Designing a nanobody against a bacterial putative Se/S carrier protein-like domain-containing protein

Target sequence: METAEYSVVLFYSTSNALQAEKLFKKTGVAIKLIPVPRQLSSDCGICLRFDRPDEPSVKAILEKKQIEIQGIHPI

Starting nanobody, numbered sequentially along the chain: QVQLQESGGGLVQPGGSLRLSCAASGSIDDNNVFGWYRQPPGKQREWVATIDSDGDKFYADSVKGRFAISRDNAKNTVYLQMNDLKPEDTAVYYCNAGAGGIRSWGQGTQVTVSS

Here is the predicted structure of the unmutated complex.
């Protein structure tokens, strides 16, 4: 049995993270706001977690909607 | 519950076109999001296109400019217009639909691009 693999989107601000959450809820991508994991550093303390196989769609959505991000990282 | 049935697949020559349909029934509202995925032979299922609840459209890089997703709310049907088809587009195509993180999948329709 394989464990779930996740990645996170890091943001510059809580406002960016909340904006992104609202956007992704309209797209049907399974996401969750979580605290930024200890091994990562971000300008704000929350990030969006998503299933790693969804990364191509997550990137395409962020790019088209021009949501500014600090980065995308596996966790 | 959303129930989905794909149709429109077939055999086509390179450079040809096909239009896939995904008829949706059951509990459908304005918040439903539709997507197309494909599974090439011997490979994992990959994302192709999404139309979100606002009607915005998103595409994988490999199909951008060749494929167009659309929806007809009066018919509860989502389409994938596929133009300039290439052998690497050969796959079983699946639609899915959902809201709030719950997604239903169709049975799939085969698209084969071969000369």
């Amino acid at each position: 049995m394989e464990t779930a693999e996740y990645s996170v989107v890091l943001f510059y601000s809580t406002s960016n993270a909340l904006q992104a959450e609202k956007l992704f809820k309209k797209t049907g991508v399974a996401i969750k706001l979580i605290p930024v994991p200890r091994q990562l550093s971000s300008d704000c303390g929350i990030c969006l977690r998503f299933d790693r196989p969804d990364e191509p769609s997550v990137k395409a959505i962020l790019e088209k909607k021009q949501i500014e991000i600090q980065g995308i990282h596996p966790i | 519950q959303v129930q989905l049935q794909e149709s429109g697949g077939g055999l086509v020559q390179p450079g040809g076109s096909l239009r896939l349909s995904c008829a949706a029934s059951g509990s459908i509202d304005d918040n439903n999001v539709f997507g197309w995925y494909r599974q090439p032979p011997g490979k994992q299922r990959e994302w192709v296109a999404t139309i979100d609840s606002d009607g915005d459209k998103f595409y994988a890089d490999s199909v951008k400019g060749r494929f167009a997703i659309s929806r007809d709310n009066a018919k509860n049907t989502v389409y994938l217009q596929m133009n300039d088809l290439k052998p690497e587009d050969t796959a079983v195509y699946y639609c899915n639909a959902g809201a709030g993180g719950i997604r239903s999948w169709g049975q799939g329709t085969q698209v084969t691009v071969s000369s």

All structures and outcomes here are model predictions, not experimental results.

1. The opening round tried S53T+F58Y in CDR2. Ser53 hydrogen-bonded to the backbone of target Lys26, while Phe58 lay against target Ile61, Lys64 and Lys65. According to the model, the pair greatly increased binding, and it became the template for further swaps. Thr53 kept the backbone-to-backbone bond, and Tyr58 touched target Thr27, Ile61 and Lys64. Tyrosine may suit this mix of greasy and polar neighbours, but neither swap was tested alone.

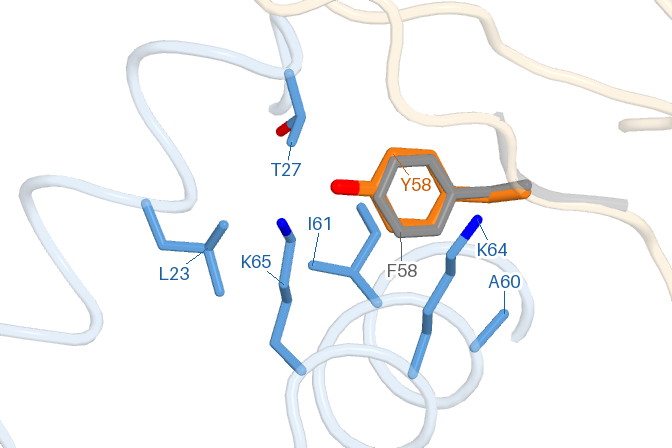
F58Y near target Thr27, Ile61, Lys64 and Lys65, with the old side chain gray, the new one orange and target residues blue. Each close-up shows one of several predicted models, with close polar atoms joined by dashes; only those that persist from model to model count as bonds in the text.

2. R103H replaced a CDR3 arginine that hydrogen-bonded to the backbone of target Gly28. The predicted effect on binding was neutral, so the template stood. His103 only grazed Gly28, suggesting that the arginine's bond had been worth little.

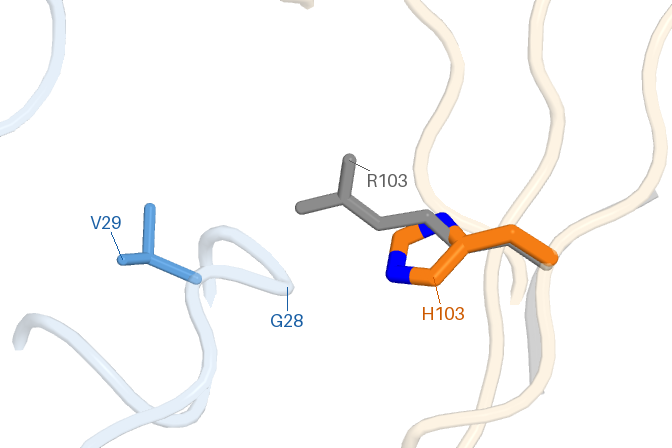
R103H beside target Gly28 and Val29.

3. D52H changed a CDR2 aspartate resting on target Thr27. The variant was expected to lose much of its affinity and was dropped. The model could not place it reliably; the ring may have been too bulky for this spot.

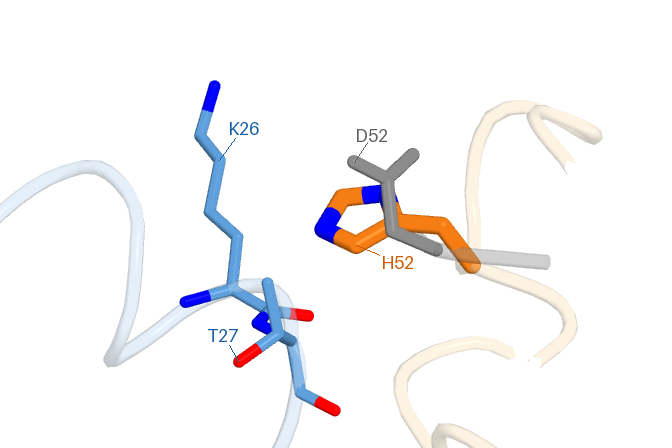
D52H beside target Lys26 and Thr27.

4. D56N altered the CDR2 aspartate that formed a salt bridge with target Lys65. Predicted engagement with the target faded, and Asp56 stayed. Asn56 still hydrogen-bonded to the lysine. Since the two side chains are nearly the same shape, the missing charge was the likely cause.

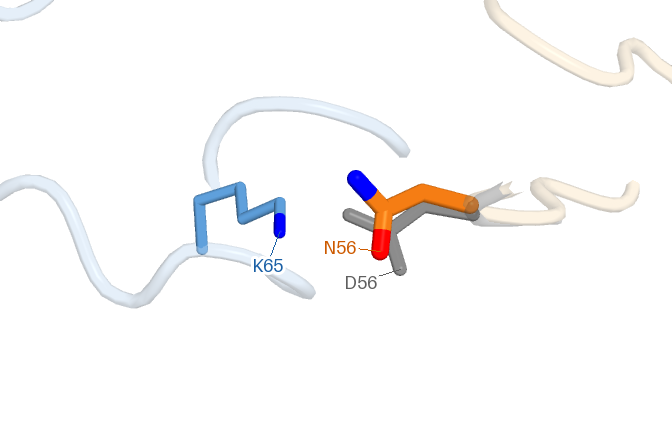
D56N beside target Lys65.

5. D54W+K57E+Y58N came next, all in CDR2. Asp54 had a salt bridge to target Lys26, Lys57 a backbone hydrogen bond to target Lys64, and Tyr58 contacts with target Thr27, Ile61 and Lys64. The variant bound far worse in the model and was discarded. No trustworthy pose emerged. Losing both a charge pair and an aromatic ring could explain that, though the blame could not be divided.

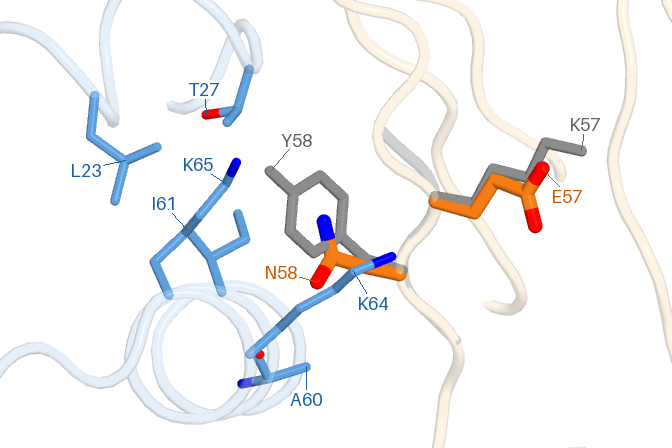
Y58N and K57E laid onto the earlier design's pose, near target Thr27, Ile61, Lys64 and Lys65.

6. R103I revisited the arginine bonded to the backbone of target Gly28. The computed outcome was a gain in binding, making this the new template. Ile103 settled against the target's Gly28, Val29 and Ala30, a small nonpolar loop that plausibly suits isoleucine better than arginine or histidine. The pose also shifted, which may have contributed. Binder Val33 took over from Thr53 in backbone bonding to target Lys26, and binder Asp52 left target Thr27 for a salt bridge with Lys65.

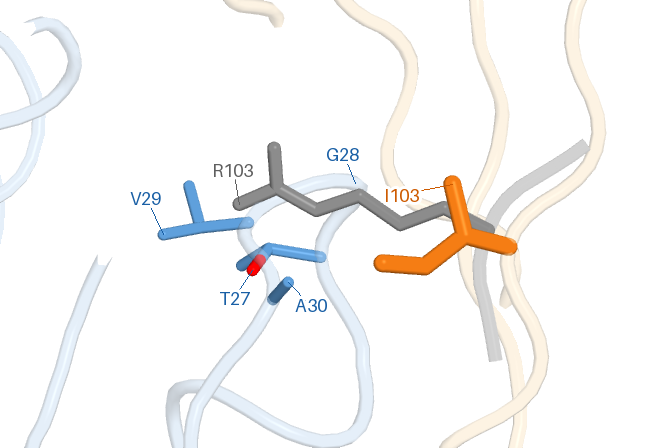
R103I near target Gly28, Val29 and Ala30, with the old binder laid onto the new pose.

7. V33A+Y58L+G98R spanned all three CDRs. Val33 touched target Lys26 and Thr27, with a backbone bond to the former; Tyr58 now lay on target Ala60, Ile61 and Lys64; Gly98 skimmed target Lys25 through Gly28. The model left binding essentially unaffected, and the template held. Ala33 retained only Thr27, Leu58 kept the tyrosine's partners, and Arg98 hydrogen-bonded to the backbone of target Thr27 and Val29. Binder Thr53 regained its bond to Lys26, but binder Asn96 and Ile103 lost Gly28, so gains and losses may have cancelled.

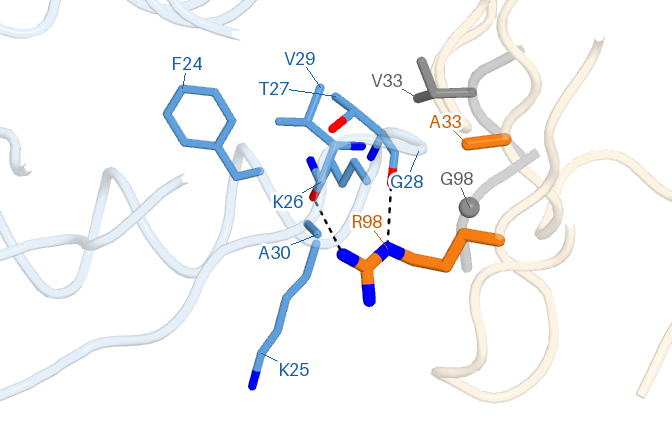
G98R and V33A beside the target stretch from Phe24 to Ala30.

8. Y58G+G98P+I103D replaced the tyrosine on target Ala60, Ile61 and Lys64, the glycine skimming target Lys25 through Gly28, and the isoleucine on the target's Gly28 to Ala30 loop. The predicted effect was strongly unfavorable, and nothing was kept. With no dependable pose, the cause was uncertain: glycine removed a packing surface, proline restricted the backbone, and aspartate put charge where a nonpolar side chain had sat.

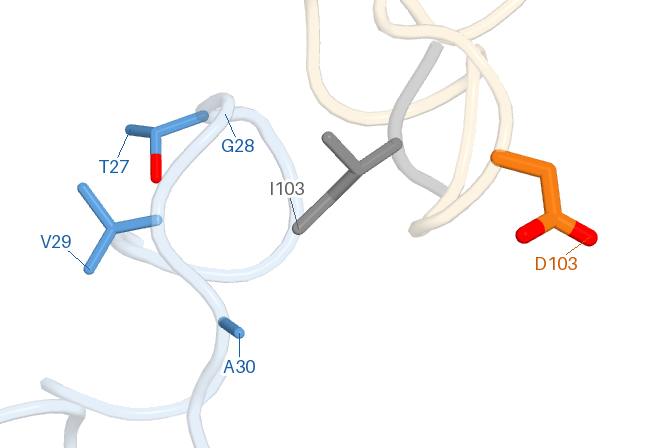
I103D laid onto the earlier design's pose, near target Gly28, Val29 and Ala30.

9. V33A+K57G+G98R changed the valine on target Lys26 and Thr27, a lysine by then lacking any steady contact, and the glycine skimming target Lys25 through Gly28. The variant was predicted to gain affinity and became the template. In a shifted pose, Ala33 touched Thr27 and Gly57 made a backbone hydrogen bond to target Lys64. Arg98 bonded to the Gly28 backbone and formed a salt bridge with the target's Asp54. Binder Thr53 recovered its Lys26 bond, while the binder's Asp52 and Asp54 lost salt bridges to target Lys65. Compared with round 7, the advantage could have come from adding Gly57, keeping Tyr58, or both.

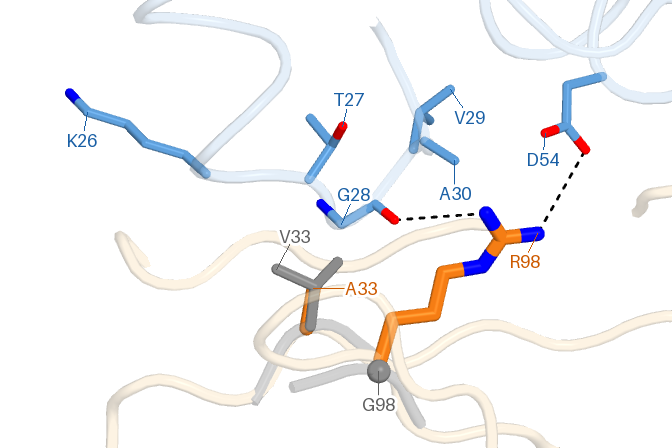
G98R and V33A near target Lys26, Thr27, Gly28 and Asp54, with the old binder laid onto the new pose.

10. N31K+G55S changed a CDR1 and a CDR2 residue, neither in stable contact with the target. Modelled engagement remained steady, as did the template. The replacements made no lasting contact either, which probably explained the indifference.

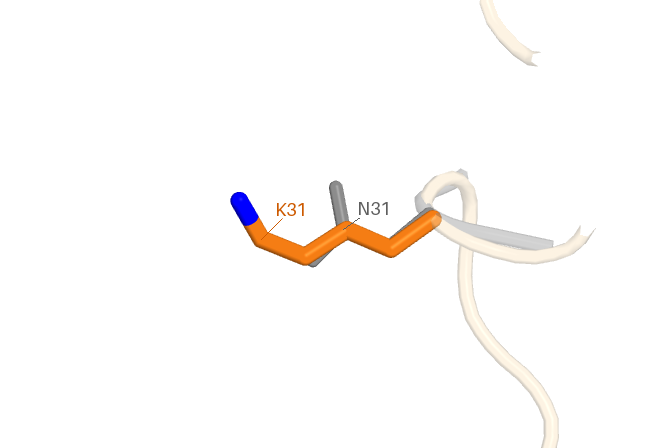
N31K, with no target residue close enough to draw.

11. D30S+G55S paired the same CDR2 swap with another CDR1 position lacking a regular partner. The variant was computed to bind about as well and was not adopted. Neither serine engaged the target, so Asp30's charge seemed dispensable.

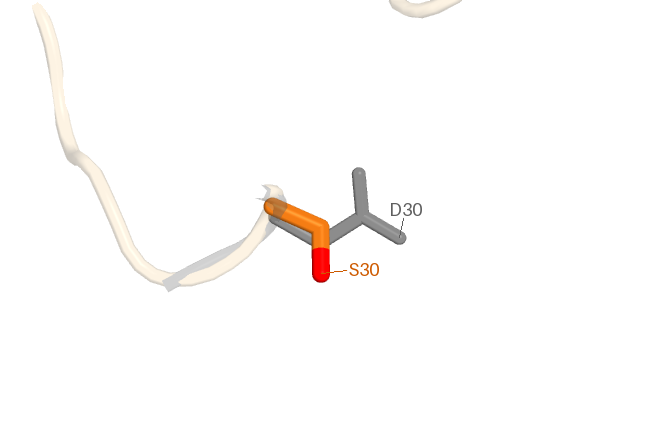
D30S, with no target residue within drawing range.

12. G57T+R98W replaced the glycine bonded to target Lys64 and the arginine linking target Gly28 and Asp54. The predicted outcome was a loss of binding, so the template stayed. Thr57 preserved the backbone bond, whereas Trp98 merely leaned on Gly28, without the hydrogen bond or salt bridge. That pointed to the arginine's loss, although the threonine may have contributed.

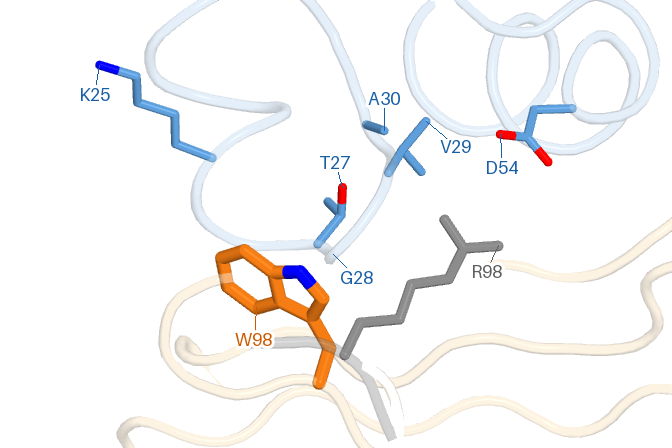
R98W near target Gly28, Val29 and Asp54.

13. D52S+G100N changed the aspartate now lying on target Lys26 and Thr27, plus a CDR3 glycine without steady contacts. According to the model, binding was about the same, and neither swap was retained. Ser52 kept both partners and Asn100 found none. Binder Asp54 stopped packing against Lys26, at no evident cost.

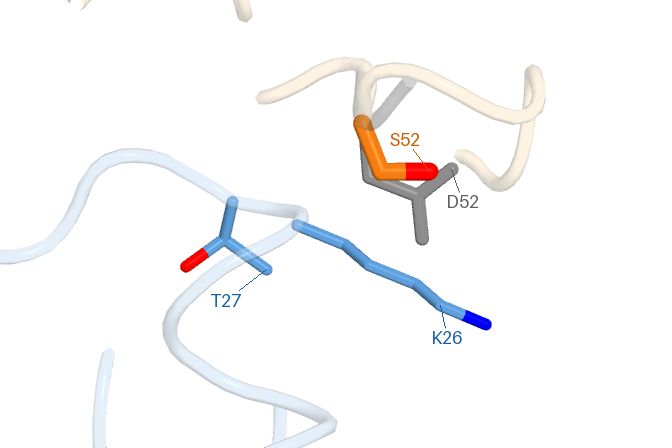
D52S beside target Lys26 and Thr27.

14. D52S was then tried alone, on the same aspartate against target Lys26 and Thr27. Its computed effect was neutral, leaving the template in place. The contacts changed as in round 13. Set beside the histidine in round 3, albeit on an earlier template, this suggested that small size mattered more here than charge.

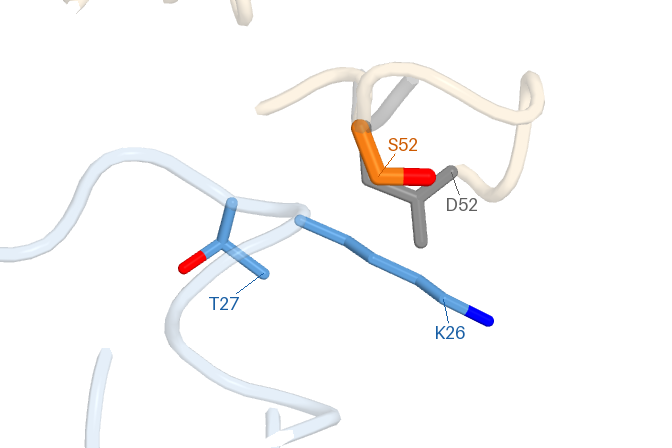
The single swap D52S near target Lys26 and Thr27.

15. D52Q+G57W+R98Y replaced the binder residues touching target Lys26 and Thr27, Lys64, and Gly28 and Asp54, respectively. The variant was expected to lose a great deal of affinity and was set aside. Gln52 held only Thr27, Trp57 kept the backbone bond and added packing on Lys64, and Tyr98 lost both of the arginine's polar links. Binder Thr53 and Asp54 also lost their grip on Lys26. Crowding at 52 and the missing arginine were both plausible causes.

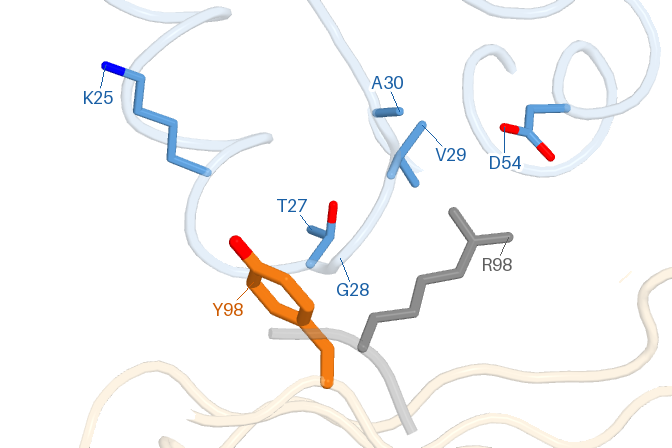
R98Y near target Gly28, Val29 and Asp54.

16. D29L+D52S combined a CDR1 position that had no stable contact with the aspartate on target Lys26 and Thr27. Predicted engagement held steady, and the template was unchanged. Leu29 found no partner and Ser52 behaved as before, so the added hydrophobic side chain apparently had nothing to work with.

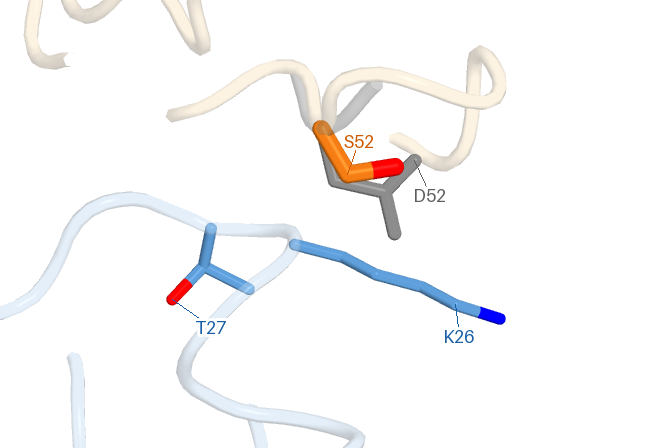
D52S next to target Lys26 and Thr27.

The best design was the round 9 template, carrying V33A+S53T+K57G+F58Y+G98R+R103I. It had a confidently modelled interface and was predicted to bind far better than the start.

Final sequence: QVQLQESGGGLVQPGGSLRLSCAASGSIDDNNAFGWYRQPPGKQREWVATIDTDGDGYYADSVKGRFAISRDNAKNTVYLQMNDLKPEDTAVYYCNARAGGIISWGQGTQVTVSS

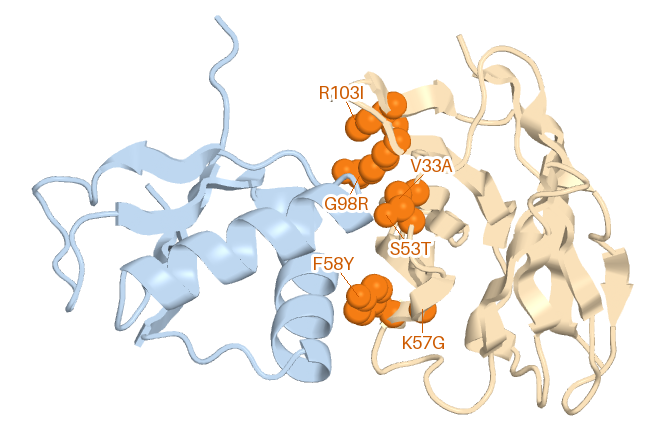
The whole final complex, with the target pale blue, the binder pale orange and side chains that differ from the start as orange spheres.

For this target, the predictions favor a CDR2 that spans two helices, with acids facing their lysines: binder Asp54 toward target Lys26 and binder Asp56 toward target Lys65, the latter being the better-tested case. Backbone bonds from binder Thr53 to Lys26 and Gly57 to Lys64 complete that arrangement. Position 58 seems to need a sizeable packing side chain over target Ile61, tyrosine in the best design, while framework Trp47, never varied, covers target Pro56, Ser57 and Ala60. Small residues fit at binder 33 and 52, beside target Thr27.

In CDR3, the models favor Arg98 reaching the target's Gly28 backbone and Asp54. They also preferred isoleucine at 103, although it was not among the final pose's contacts. Binder positions 29, 30, 31, 55 and 100 looked indifferent to the swaps tried. The predictions argue against bulk at 52 and a neutral amide at 56 and, less firmly because those swaps came in groups, against aromatics at 98 or trimming 58 to glycine or asparagine.